Swapping residues in a nanobody against a Streptomyces ATP-binding protein

The nanobody in this study covered a mostly helical surface of an ATP-binding protein from Streptomyces, where leucines, alanines and a phenylalanine lay among acidic and basic side chains. All structures and outcomes described here were computed, and none was tested by experiment.

Target sequence: MTAGEARDTVRHLLDGHYAARGGPSGTEVADALLVTSELVTNANRHGGGLTAFSAHVVHGELMLQITDRSPLSPHVLEAERSTPGGFGWALASRLCRTLYVRPLPDGSGKTIVACLPL

Starting binder sequence: QVQLQESGGGLVQAGGSLRLSCAASGSDFELLAMGWYRQAPGKQREFVAISYRRLTFYAGSVKGRFTISRDNAKNTVYLQMNSLEPEDTAVYYCNVLDLYGEYWGQGTQVTVSA

Folding the sequences together gives this model.
Amino acid sequence: MTAGEARDTVRHLLDGHYAARGGPSGTEVADALLVTSELVTNANRHGGGLTAFSAHVVHGELMLQITDRSPLSPHVLEAERSTPGGFGWALASRLCRTLYVRPLPDGSGKTIVACLPL
Amino acid sequence: QVQLQESGGGLVQAGGSLRLSCAASGSDFELLAMGWYRQAPGKQREFVAISYRRLTFYAGSVKGRFTISRDNAKNTVYLQMNSLEPEDTAVYYCNVLDLYGEYWGQGTQVTVSA
């Protein structure tokens, strides 16, 4: 799945969410789409490839789960003078209400769990 | 299509300063993020700095020495680079994001001599 495909999935989901609610009151949709795009891009460019993606609206928040093939924390990958792609995690850290990394039990990768306000 | 015009690169001695600018044109949508990446010879392209709305983000290696700013009326982003070191030598790429896409400049060379 490309970052563009993930963004389209989230856009469709949020269109449904706001249809009965008259639209977002601020930057919620733009923030959600940008965070989605950047986290999926990080998974594909720095995480060894995206292996799973899910998006759900739970209790008025967007919950994203992004699984890749790297057990390394995004913070480690963004170390000083390190590899590119640090913007996505930094962005998510500033915009998400909840953000954490869940290593896969077998060590084959990680899932990033990100919750954004709607 | 979005077109990016980069300028401000060049040759400078260590300890010197340069200011990069990048003007975006042809976008049908609001530009959400504008910033800079760089690529030194033999290395991967790395994040330098980005401005997103009222937030700014810096790579650790440039924090305190580089300052990003933007003029939204002109769709232009600037990078003030102070206290330049030889390891700052790279091609600097403008990077711009709108809601639907990501755009890259052609790059401008910055060379810092000892």

Residues are numbered sequentially along each chain, not by an antibody convention. Each round was made from, and compared with, the parent sequence, meaning the best design up to that point.

Round 1. The swap was L to D at position 55, in CDR2, and predicted affinity went down. The leucine had rested against target R94. An acid might seem a natural partner for arginine, but the variant could not be placed reliably on the target, so no such pairing could be confirmed.

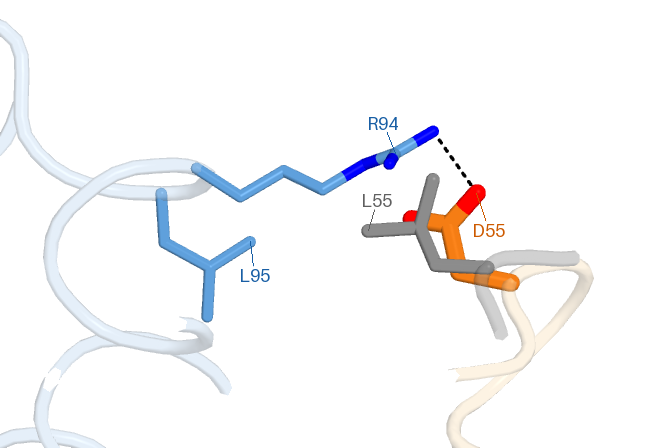
L to D at position 55 beside target R94 and L95, with the old side chain gray, the new one orange and target residues blue. The close-ups each come from a single predicted structure, whose polar contacts are dashed; the description keeps to bonds found in a majority of the models.

Round 2. With L to E at position 55, the binder was predicted to hold the target less tightly. The longer acid also left the binding mode uncertain. Together, the two swaps suggested that nonpolar contact with target R94 was worth more here than an opposite charge.

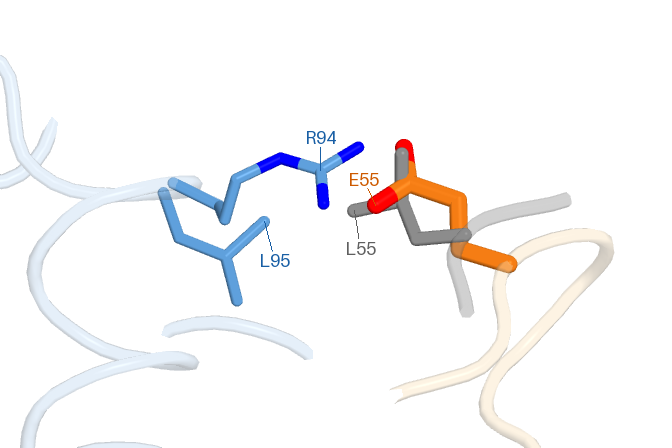
L to E at position 55, beside target R94 and L95.

Round 3. Two CDR2 swaps, Y to F at position 52 and F to W at position 57, were calculated to disfavor complex formation. Binder Y52 had hydrogen-bonded to target D31 and touched L34, L91 and L95, while binder F57 had covered target F87, A90, L91 and R94. No dependable pose emerged, and either the missing hydroxyl or the larger ring could have been responsible.

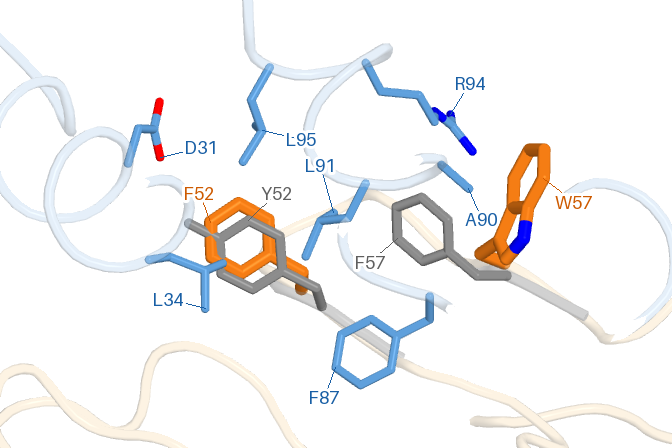
Y to F at position 52 and F to W at position 57, near target D31, L34, F87 and L91.

Round 4. Against the parent sequence, L to G at position 99, in CDR3, won on predicted binding. The leucine had contacted target A30 and L33, whereas the glycine made a backbone hydrogen bond to target R7. Glycine's flexibility may have let the loop turn toward the arginine. The swap was carried forward.

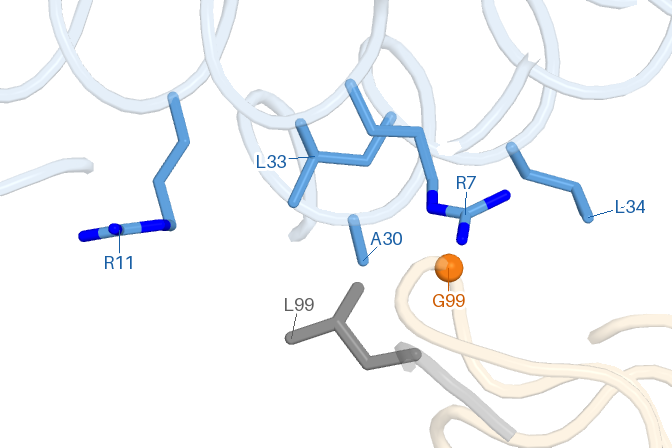
L to G at position 99, near target R7, R11, A30 and L33.

Round 5. The swap of L to K at position 97, also in CDR3, was predicted to be strongly affinity-enhancing. Lysine kept the leucine's contacts with target L34 and F87 and also reached E38. Its hydrocarbon stem probably served the nonpolar patch while its positive tip approached the acid. This variant became the parent sequence.

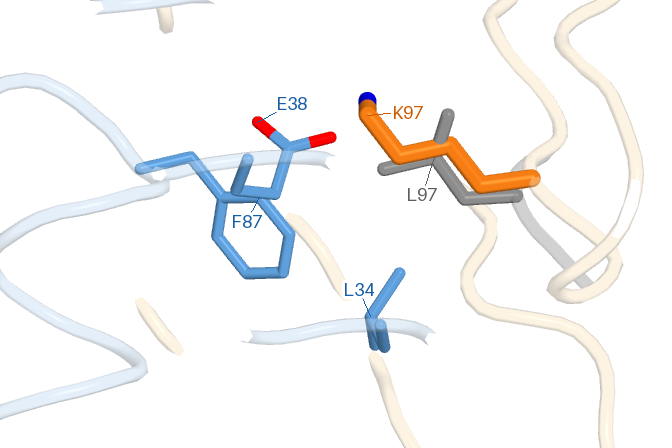
L to K at position 97, among target L34, E38 and F87.

Round 6. For Y to S at position 52, predicted affinity fell sharply. In the parent sequence, tyrosine hydrogen-bonded to both the side chain and backbone of target D31 and lay against L34 and L91. Serine only grazed L34. The binder shifted, and its R53 lost a salt bridge to target D31 and a hydrogen bond to T27. New contacts elsewhere apparently did not compensate.

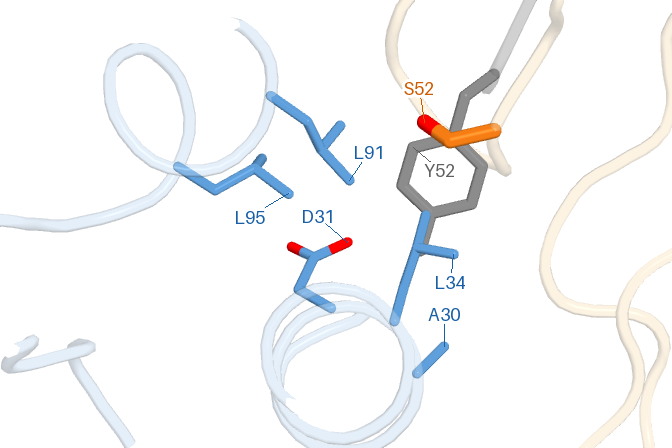
Y to S at position 52, near target D31, L34 and L91.

Round 7. With Y to N at position 52 and G to P at position 101, the binder was expected to bind far less tightly. Asparagine lacks the ring that had met the target leucines, and proline may have constrained CDR3 where glycine had brushed target R7. The model found no convincing arrangement, and the two effects could not be separated.

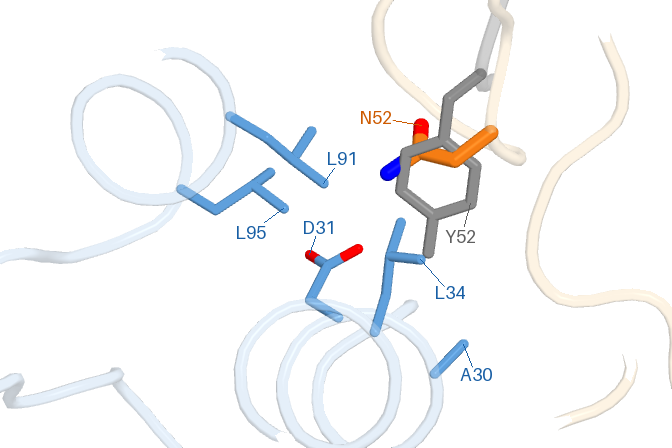
Y to N at position 52, near target D31, L34 and L91.

Round 8. Our calculations indicated that K to E at position 97 strongly disfavored complex formation. The glutamate gave up the lysine's packing and put a negative charge near target E38, presumably causing repulsion. The binder moved, and its Y52 exchanged hydrogen bonding with target D31 for hydrogen bonding with E38.

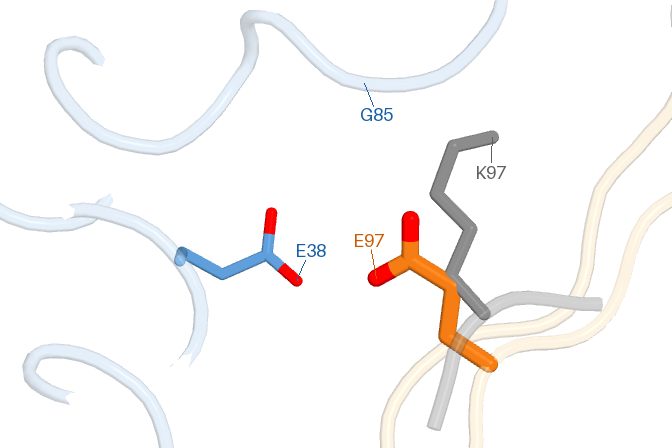
K to E at position 97 near target E38 and G85, with the old binder laid onto the new pose.

Round 9. Against the parent sequence, Y to K at position 52 lost heavily on predicted binding. Lysine could in principle pair with target D31, but the variant had no well-defined position on the target. A flexible, charged chain was probably a poor substitute for a flat ring against target L34 and L91.

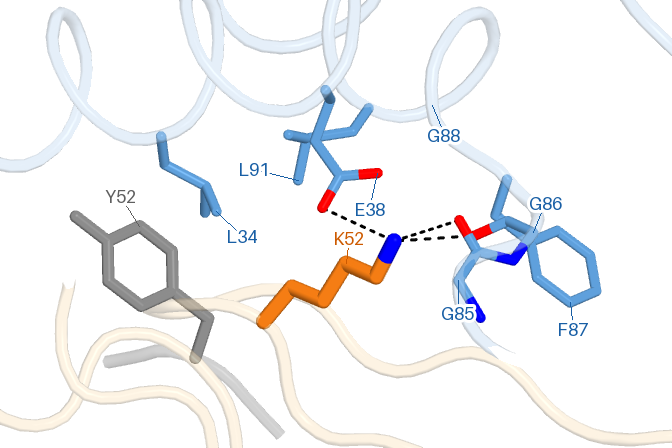
Y to K at position 52, with target L34, E38, F87 and L91.

Round 10. The swap of L to R at position 31, in CDR1, was computed to be roughly affinity-neutral. Leucine had only skimmed target A30, and arginine found no lasting partner, as might be expected at the edge of an interface. Binder E46 gained a contact with target P84, but the parent sequence was retained.

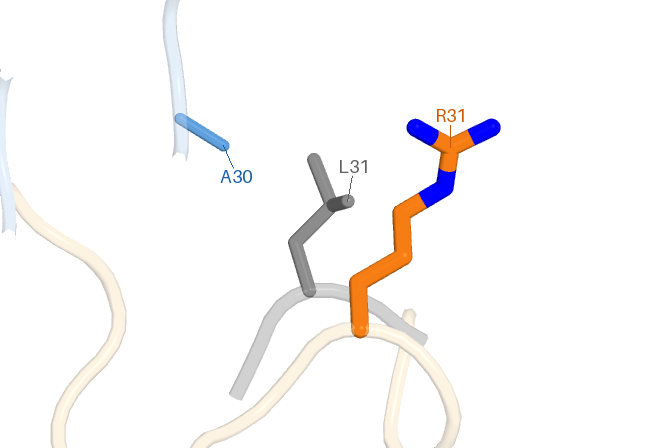
L to R at position 31, beside target A30.

Round 11. For T to I at position 56 together with F to L at position 57, predicted affinity dropped. Binder T56 had made a backbone hydrogen bond to target R94, which isoleucine scarcely reached. Leucine at 57 kept target F87 and A90 but lost L91 and R94. Either loss could have explained the decline.

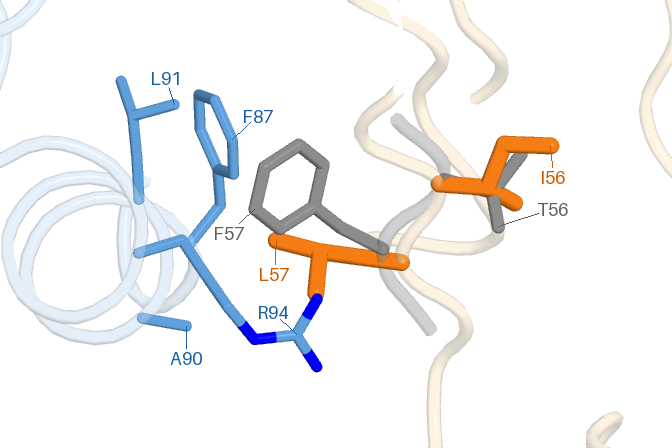
T to I at position 56 and F to L at position 57, near target F87, A90, L91 and R94.

Round 12. With Y to V at position 52, the modelled binder held the target less tightly. Valine still met target L34 and L91 but made no hydrogen bond to D31. The pose shifted, breaking the hydrogen bonds from binder R53 and T56 to target T27 and R94, and parting binder K97 from target E38. The surviving nonpolar contact may explain why valine cost less than serine or lysine.

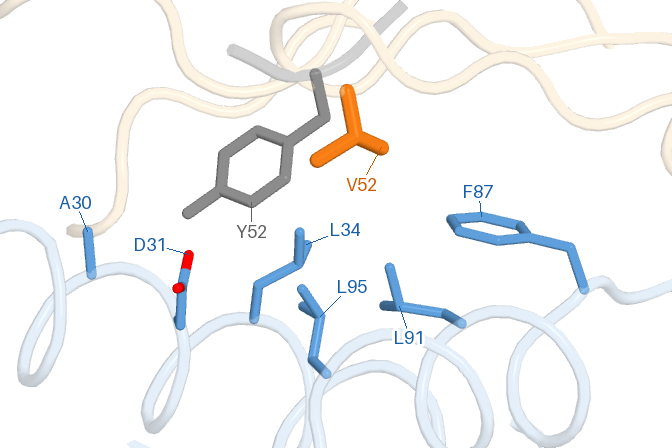
Y to V at position 52, near target D31, L34 and L91.

Round 13. Our calculations indicated that Y to V at position 52 combined with F to V at position 57 greatly disfavored the complex. In a displaced pose, binder V52 touched only target L91, and binder V57 made glancing contact with target A90 and R94. The penalty exceeded that of round 12, suggesting that the ring at 57 mattered, at least once the tyrosine was gone.

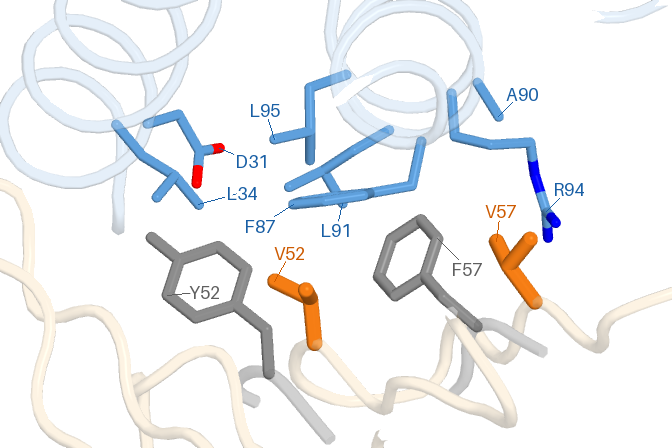
Y to V at position 52 and F to V at position 57, near target D31, A90, L91 and R94.

Round 14. Against the parent sequence, K to W at position 97 lost by a wide margin on predicted binding. Tryptophan lay against target R7 and L34, leaving E38 and F87. The binder repositioned, and its T56 lost the backbone hydrogen bond to target R94. Bulk apparently could not replace a slender chain with a positive tip.

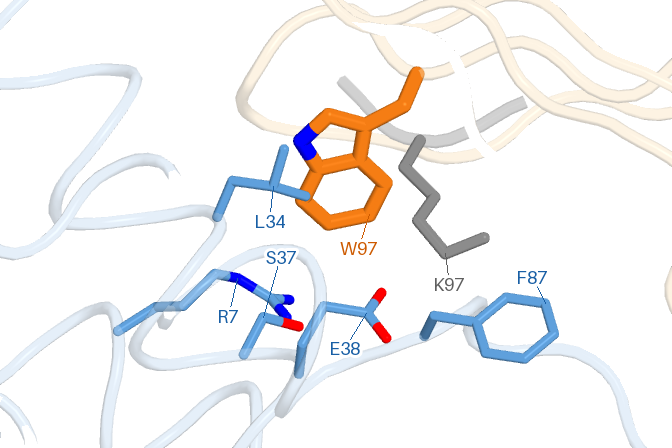
K to W at position 97, among target R7, L34, E38 and F87.

Round 15. The swaps D to G at position 28, in CDR1, and D to T at position 98, in CDR3, were together predicted to be affinity-enhancing. Neither position made steady contact with the target before or after, so their own contacts did not explain the gain. Elsewhere, binder K97 formed a salt bridge with target E38, and binder L32 and Y52 settled against target A30 and D31, respectively. Altered loop shape or reduced negative charge may have helped, but neither swap could be credited alone. Both were carried forward.

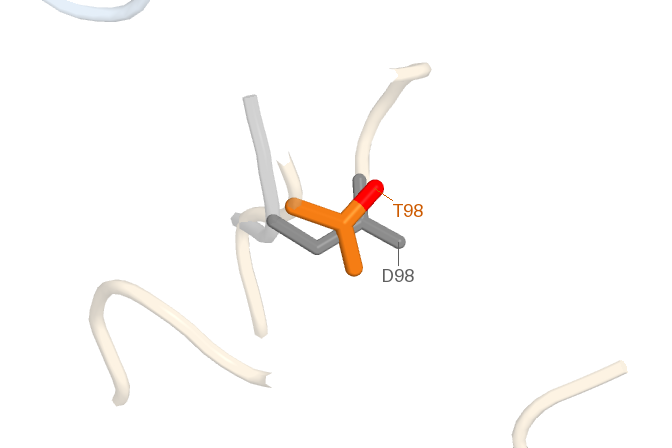
D to T at position 98, with no target residue close enough to be drawn.

Round 16. For K to A at position 97, predicted affinity went down steeply. Alanine hardly reached target L34 and lost both the contact with F87 and the salt bridge to E38. Binder Y100 also lost its backbone hydrogen bond to target R7, hinting that the lysine had helped to position CDR3.

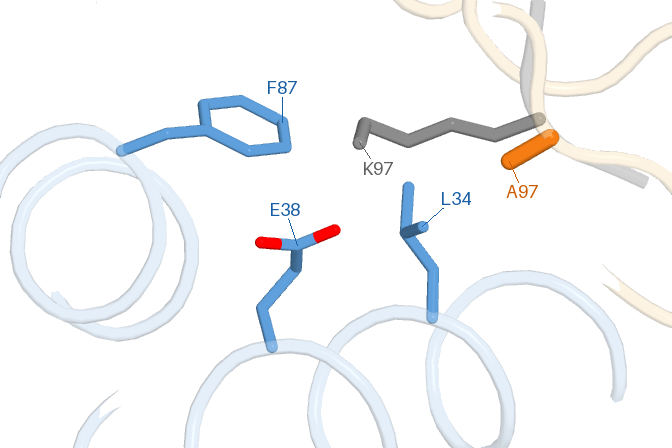
K to A at position 97, among target L34, E38 and F87.

The best design came from round 15 and was predicted to bind far better than the starting binder. It carried D to G at position 28, L to K at position 97, D to T at position 98 and L to G at position 99, and its interface was modelled with confidence.

Final binder sequence: QVQLQESGGGLVQAGGSLRLSCAASGSGFELLAMGWYRQAPGKQREFVAISYRRLTFYAGSVKGRFTISRDNAKNTVYLQMNSLEPEDTAVYYCNVKTGYGEYWGQGTQVTVSA

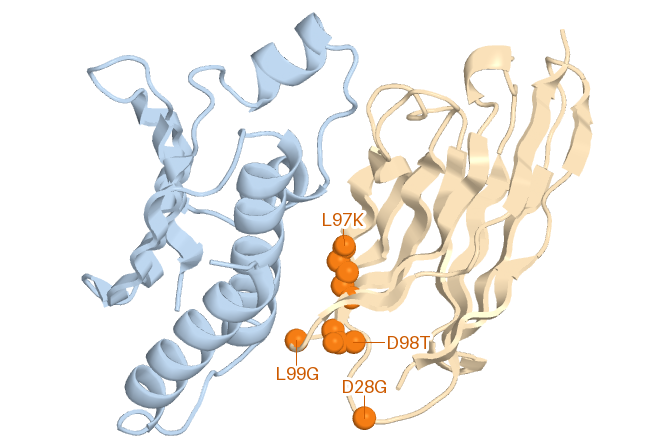
The final complex, with the target pale blue, the binder pale orange and side chains that differ from the start as orange spheres.

For this target, the predictions favored binder side chains that joined nonpolar packing to a well-placed polar tip. Tyrosine at 52 covered target L34, L91 and L95 while hydrogen-bonding to D31, and lysine at 97 crossed target L34 and F87 to pair with E38. They also favored phenylalanine at 57 against the target helix bearing F87 to R94, leucine at 55, and glycine at 99, whose backbone bonded to target R7 and R11. Binder F47, I50, R53 and Y100 supplied further contacts but were never varied. The swaps to avoid, by these predictions, were acids at 55 or 97, small or charged residues at 52, alanine or tryptophan at 97 and, less certainly, smaller side chains at 57.